# Mutating a minibinder for an HxlR-type helix-turn-helix protein

The target is an HTH hxlR-type domain-containing protein from Actinomycetes.

Target sequence: MTEAVSTAVDEDDCHRILRAIAIIGIRWTGPILLAGARGARRFKEYRALVPGISDPQLTLRLKQLQERGLIARTVVPSTPVRITYALTPDGEELIAALQPLADWSGRNLRHRNA

Starting binder: SAFWTGVVLFMVELLLALLRQAKRKGNKKLAREVKQAIRDHADQMDPEQEGIAKSALEAVKEIAAATGDDPND

The predicted pose of the binder on its target:
């Protein structure tokens, strides 16, 4: 079976792309995921690795990333109680998938850096 | 970071490509939606990507000029 493949993004695909970018492109989301990939676990560790973020913003972004399945919040019943935020396997996969895009962009997207 | 800067550059390039496509197809509603997404993304960029935000907004203007477009945008 041979089917002609559309060479253009249809409107439904465009809206899916816009939605994905609206999620990934939310301020602080990238740096937070990167901090988790680099070993951040506790709230203050994320805060230290994402300079300039406020506590309400970090709280909100971690919650959003939990809702997306990219970060898991765990309550460790210790003394004192400890809360950790770790990338899920999906979060790790997302960061790994973004590396080739970052590399390609650095080589090919000149007019944004000028 | 260089990593995240590269991702932001990719997202901007994808949005601009979608804008060019929407304008080529005469889909004014979609073109406005993509322009708004570019503006929202530029507004939400981290401060260290401010240069990328400015270049993206300039590219929107260049695309409008190249298509002979739309004084209402």
């Amino acid at each position: 079976m041979t089917e002609a493949v559309s060479t253009a993004v249809d409107e439904d695909d465009c809206h899916r792309i816009l939605r994905a970018i609206a999620i990934i492109g939310i301020r602080w989301t990238g740096p937070i995921l990167l901090a988790g990939a680099r070993g951040a676990r506790r709230f203050k560790e994320y805060r230290a690795l994402v300079p300039g973020i406020s506590d309400p913003q970090l709280t909100l972004r971690l919650k959003q990333l939990q809702e997306r399945g990219l970060i898991a919040r765990t309550v460790v019943p210790s003394t004192p109680v400890r809360i950790t935020y770790a990338l899920t396997p999906d979060g790790e996969e997302l960061i790994a998938a973004l590396q080739p895009l970052a590399d390609w962009s650095g080589r090919n997207l000149r007019h944004r850096n000028a | 970071s260089a990593f995240w800067t590269g991702v932001v550059l990719f997202m901007v390039e994808l949005l601009l490509a979608l804008l060019r496509q929407a304008k080529r197809k005469g889909n004014k509603k979609l073109a406005r939606e993509v322009k708004q997404a570019i503006r929202d993304h530029a507004d939400q960029m981290d401060p260290e990507q401010e240069g990328i935000a400015k270049s993206a907004l300039e590219a929107v203007k260049e695309i409008a000029a190249a298509t002979g477009d739309d004084p209402n945008d």

All structures and binding outcomes here are computed predictions, and none has been measured.

## The first helix and the loop beyond it

The first mutant carries F3W, in the binder's first helix, where F3 rests against target L34, L98, Q99 and A102. The swap is predicted to be neutral, so the starting design remains the template, the best design so far. W3 keeps target L34 and A102 and trades the others for G30 and I95, while binder E13 loses its salt bridge to target R112. Gains and losses may simply cancel.

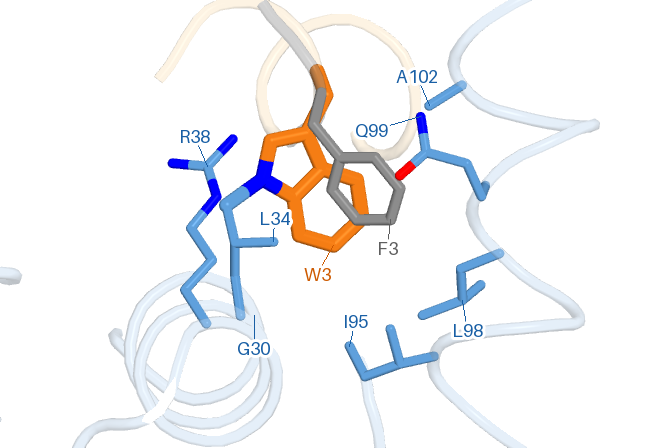
F3W near target G30, L34, I95 and A102, with the old side chain gray, the new one orange and target residues blue. Throughout, dashed lines are the polar contacts of just the one model drawn; the text follows the consensus of the predictions, so the two can differ.

Next come F10I and L18Y together. Binder F10 lies against target L101 and W104, and binder L18 against target V9, C14 and I17. Predicted affinity falls sharply. The model cannot place this mutant reliably, and either swap could be responsible.

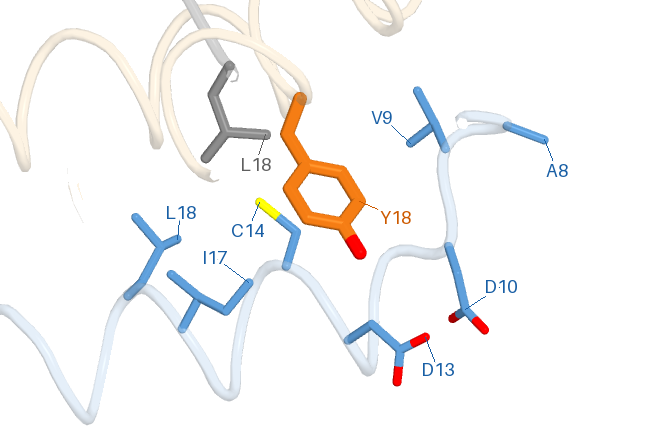
L18Y with target V9, C14 and I17.

W4I and F10L replace two aromatic rings with aliphatic side chains. Binder W4 covers target I24, G30 and P31, while F10 meets target L101 and W104. The pair is predicted to bind much worse. No dependable complex emerges; smaller side chains may leave these patches underfilled, though their effects cannot be separated.

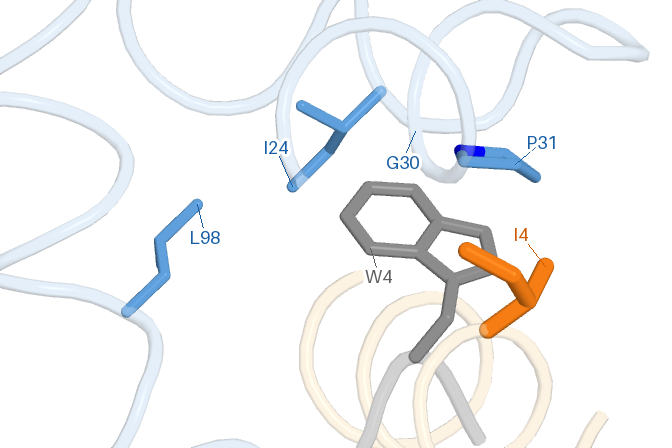
W4I with target I24, G30, P31 and L98.

F10H changes only the ring that faces target L101 and W104. It is computed to be strongly unfavorable, and the binder's placement becomes uncertain. Histidine is aromatic but smaller and more polar, which suggests that this patch needs a large, nonpolar ring.

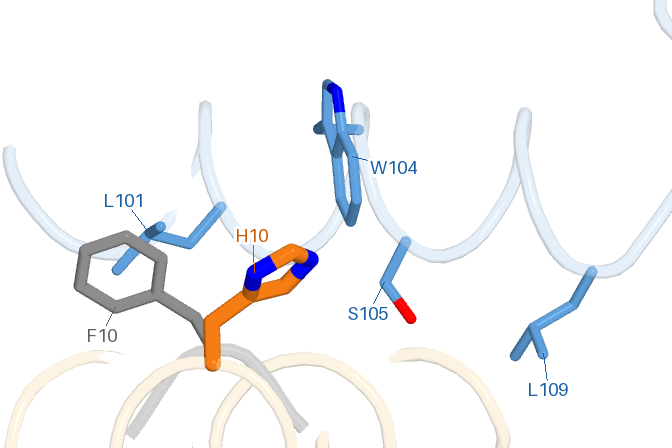
F10H with target L101, W104, S105 and L109.

Another mutant combines L16M with N27Y. Binder L16 has no consistent contact with the target, while N27, in the loop after the first helix, hydrogen bonds to target E11. The combination is predicted to be very harmful. Losing that bond is a possible cause, but with two swaps and no trustworthy structure, this is a guess.

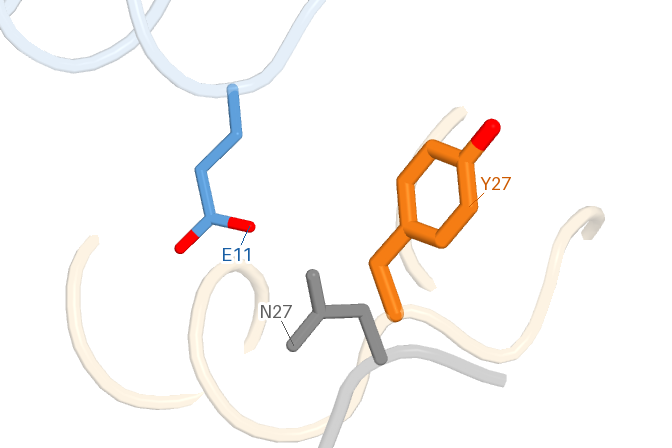
N27Y near target E11, with the mutant overlaid on the earlier design's pose.

L9E and V12F both fall in the first helix. Binder L9 touches target L109 and N113, whereas V12 has no lasting partner on the target. This mutant is predicted to bind worse. E9 hydrogen bonds to target S105, F12 finds no stable contact, and binder M11 slips off target I24 as H41 settles against target I21 and G25. The new polar bond may not repay the lost nonpolar packing, though V12F could also contribute.

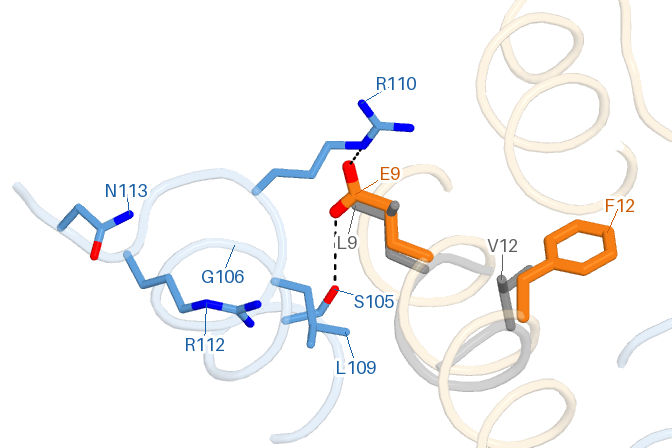
L9E and V12F with target S105, L109, R112 and N113.

L18A shortens the binder leucine that sits against target V9, C14 and I17. Predicted affinity drops steeply. No reliable binding mode is found, probably because a methyl group cannot fill the space that leucine did.

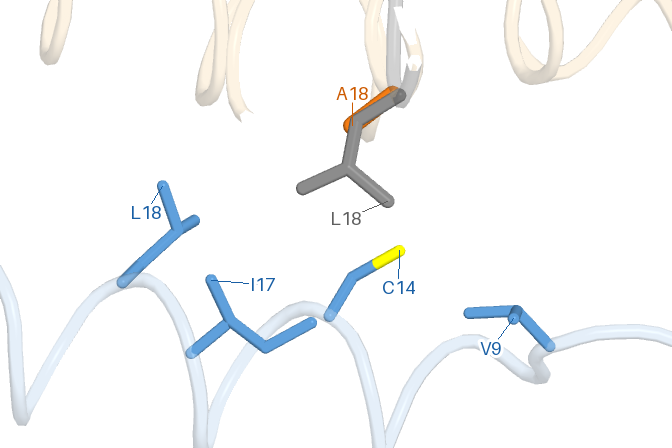
L18A with target V9, C14, I17 and L18.

L9F puts a ring in place of the binder leucine beside target L109 and N113. The swap is predicted to be deleterious. F9 makes no consistent contact, and binder E13 also leaves target L109. As with glutamate, the replacement seems unable to reproduce leucine's fit.

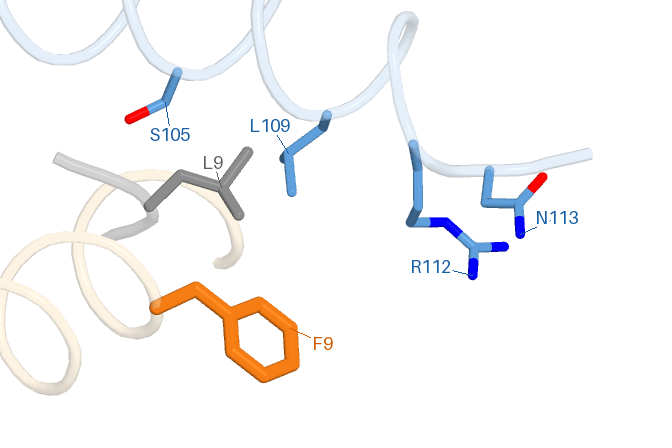
L9F with target S105, L109, R112 and N113.

G6A adds a methyl group where the binder's backbone hydrogen bonds to target S105. It is predicted to bind better and becomes the template. A6 keeps the bond and now packs against target A102, although binder L9 loses target N113. The methyl probably fills a small gap, and alanine also favors a helix more than glycine does.

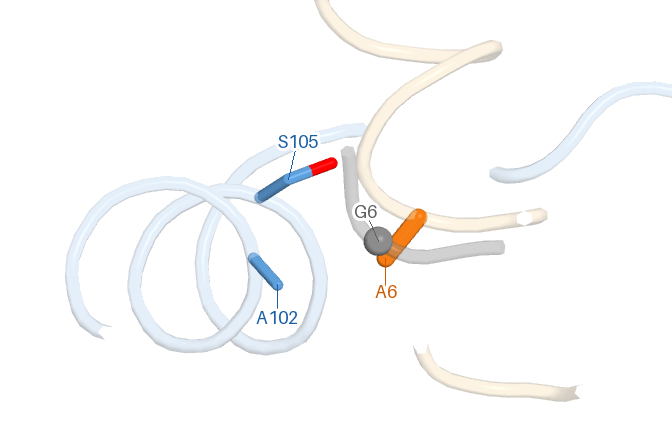
G6A with target A102 and S105.

On this template, F3I removes the ring that contacts target L34, L98, Q99 and A102. The result is computed to be unfavorable. I3 retains only target L34, so isoleucine appears too small to span the site.

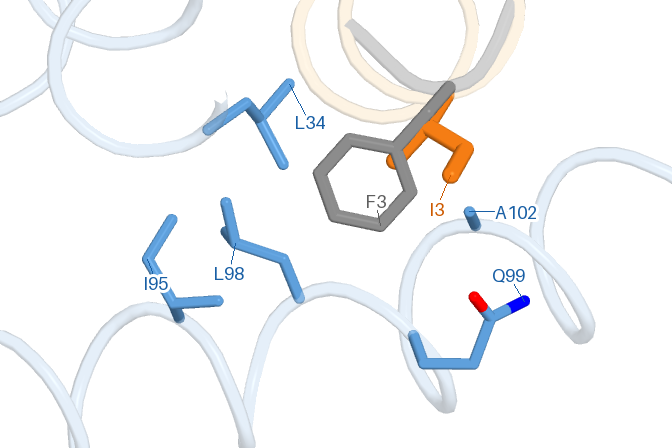
F3I with target L34, I95, L98, Q99 and A102.

## The second helix and the region around target R27

V34M lengthens a side chain in the binder's second helix that leans on target L18. Predicted affinity falls. M34 meets the same leucine, so the contacts do not explain the decline.

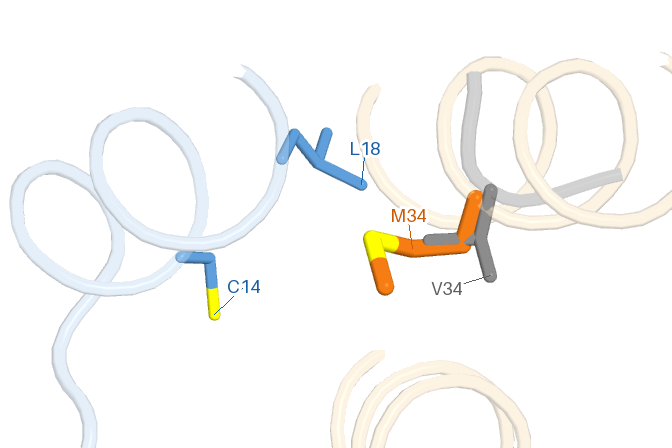
V34M with target C14 and L18.

Farther along that helix is Q44H. Binder Q44 packs against target I26 and shares a backbone-to-backbone hydrogen bond with target R27. The swap is predicted to be harmful. H44 only grazes target G25 and R27, perhaps because its rigid ring sits less easily against this loop than flexible glutamine.

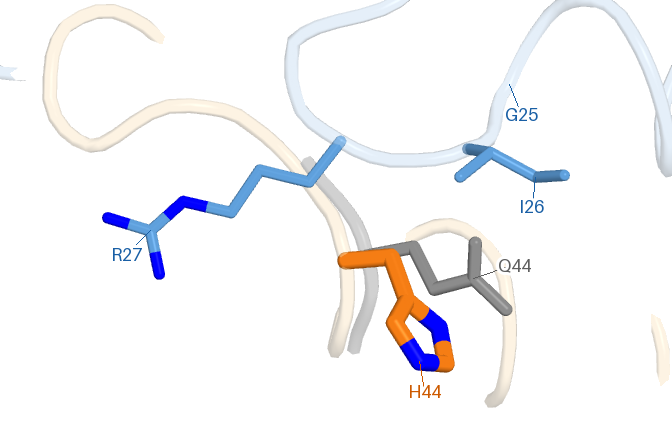
Q44H with target G25, I26 and R27.

## Contacts along both helices and their loops

A6F enlarges the binder alanine that touches target A102 and bonds through its backbone to target S105. This mutant is predicted to bind far worse. The model settles on no convincing complex, and a gap that suits a methyl is probably too tight for a ring.

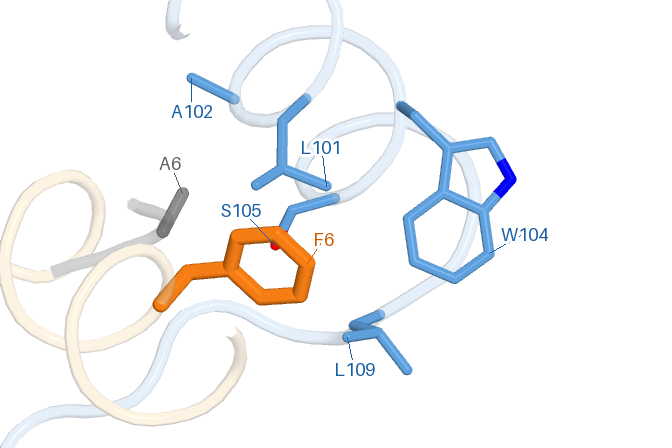
A6F with target L101, A102, W104 and S105.

M45F lies in the loop after the second helix, where the backbone of binder M45 hydrogen bonds to target R27. It is predicted to be strongly deleterious. F45 merely brushes R27. Since the lost bond came from the backbone, the ring may act indirectly by repositioning the loop.

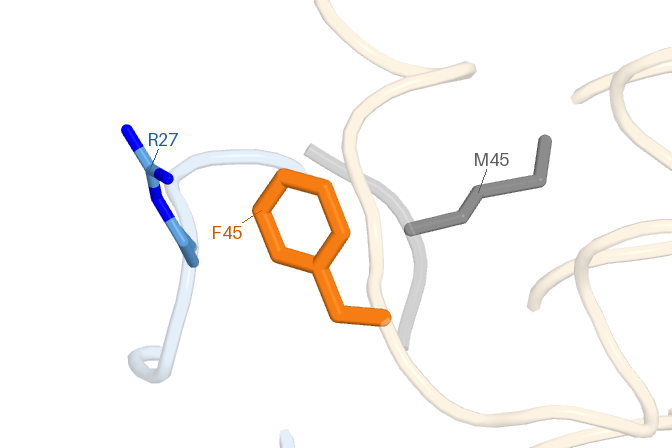
M45F near target R27, with the previous binder overlaid on the new pose.

F3W returns, now paired with H41L. Binder F3 contacts target L34, L98, Q99 and A102, while H41, in the second helix, only skims target I21 and G25. Predicted affinity rises, and both swaps enter the template. W3 meets target G30, L34, I95 and A102, and L41 packs against target G25, although binder Q44 and D46 lose hydrogen bonds to the target's backbone. Leucine plausibly suits the exposed glycine surface. F3W alone was predicted to be neutral, but that was before G6A, so the gain cannot be firmly assigned to H41L.

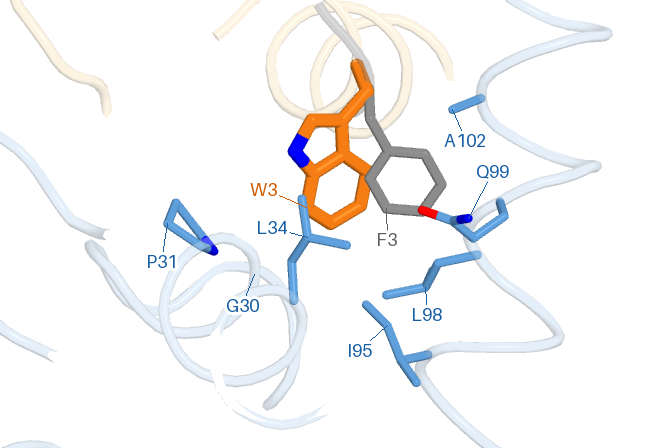
F3W with target G30, L34, I95 and A102.

M11I and Q21K alter the first helix. Binder M11 lies on target I21 and I24, while Q21 touches target A8 and V9 and hydrogen bonds to the V9 backbone. Together they are computed to be highly unfavorable. The complex is too uncertain to interpret: isoleucine may lack methionine's reach, lysine may forfeit the bond, or both.

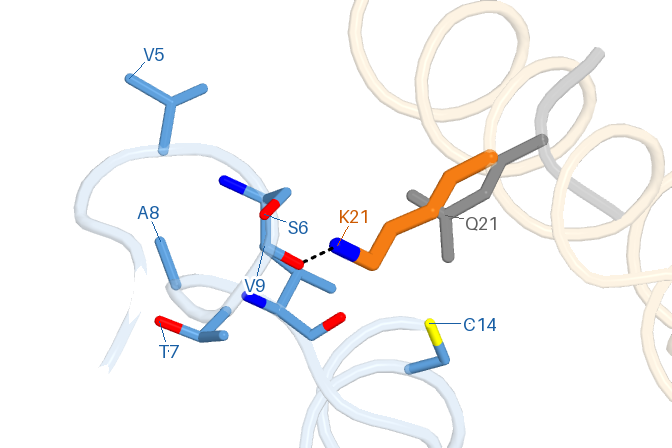
Q21K with target A8, V9 and C14.

N27F replaces the binder asparagine that hydrogen bonds to target E11. Predicted affinity falls a long way. F27 finds no stable partner, and contacts shift elsewhere, with binder L18 leaving target V9 and Q44 leaving target G25 and I26. Together with the N27Y mutant, this suggests that a bulky ring is a poor substitute for a small hydrogen bond donor here.

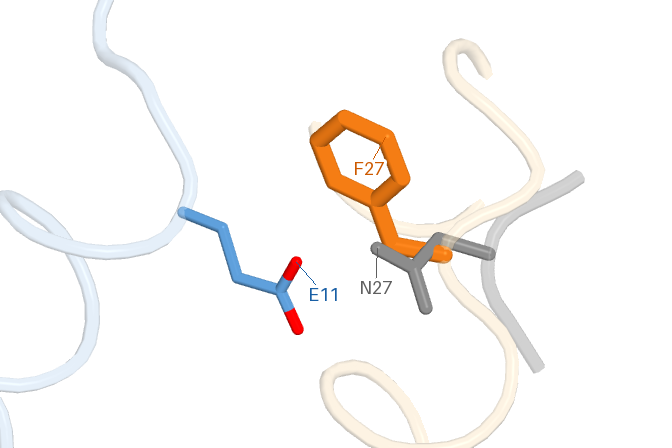
N27F near target E11.

D46L changes a binder loop residue that, in the current template, forms a salt bridge with target R27. The swap is predicted to be beneficial and is carried forward. L46 packs against target R27 and W28, and the backbones of binder Q44 and M45 gain hydrogen bonds to R27. An exposed salt bridge may be worth less than nonpolar contact with tryptophan and arginine's carbon chain.

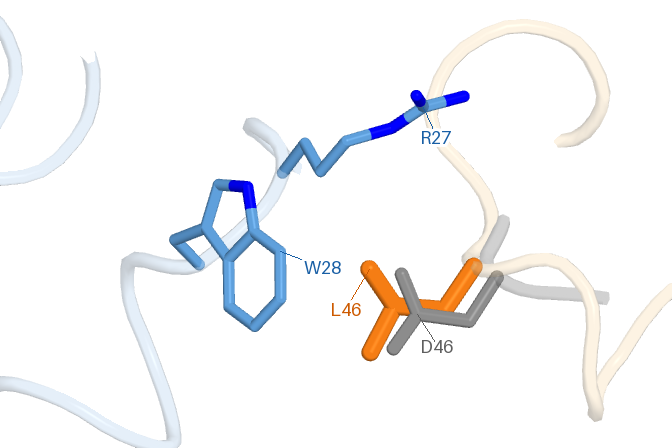
D46L with target R27 and W28.

M11R brings a positive charge to the binder position that rests on target I21 and I24. It is predicted to bind much worse. No credible placement emerges, probably because burying a charge against isoleucines is costly.

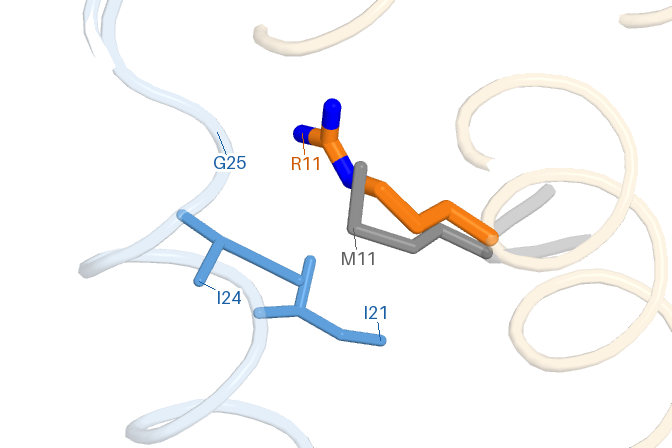
M11R with target I21, I24 and G25.

## The whole interface

The best design carries F3W, G6A, H41L and D46L. It is predicted to bind far better than the starting binder, and its interface is modelled with confidence.

Final binder: SAWWTAVVLFMVELLLALLRQAKRKGNKKLAREVKQAIRDLADQMLPEQEGIAKSALEAVKEIAAATGDDPND

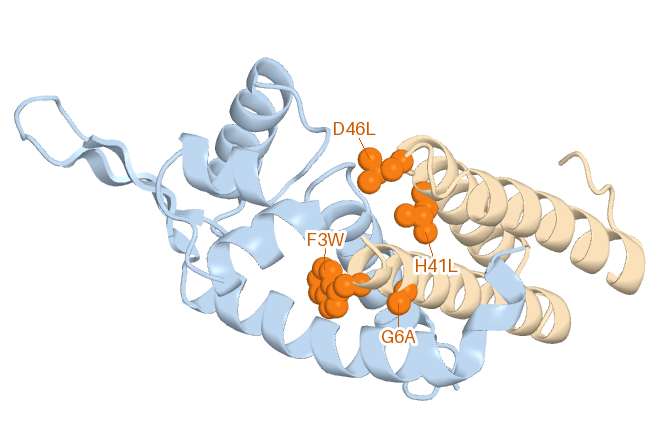
The final complex, with the target pale blue, the binder pale orange and the changed side chains as orange spheres.

The predictions favor a first helix with a closely fitted nonpolar face. Binder position 3 wants a large aromatic against target L34 and A102, position 6 an alanine beside target A102, and position 10 a phenylalanine on target L101 and W104. Leucine is preferred at binder 9 and 18, facing target L109 and the C14/I17 patch respectively, and methionine at 11, on target I21 and I24. Binder W4 also seems worth keeping, though it was never changed alone.

Beyond that helix, the predictions favor keeping binder N27 for its bond to target E11, V34 against target L18, and Q44 and M45 for their backbone bonds to target R27. Leucine suits binder 46, beside target R27 and W28, and possibly 41, over target G25. They disfavor rings at binder 6, 9, 27, 44 and 45, smaller side chains at 3 and 18, and polarity or charge at 10 and 11.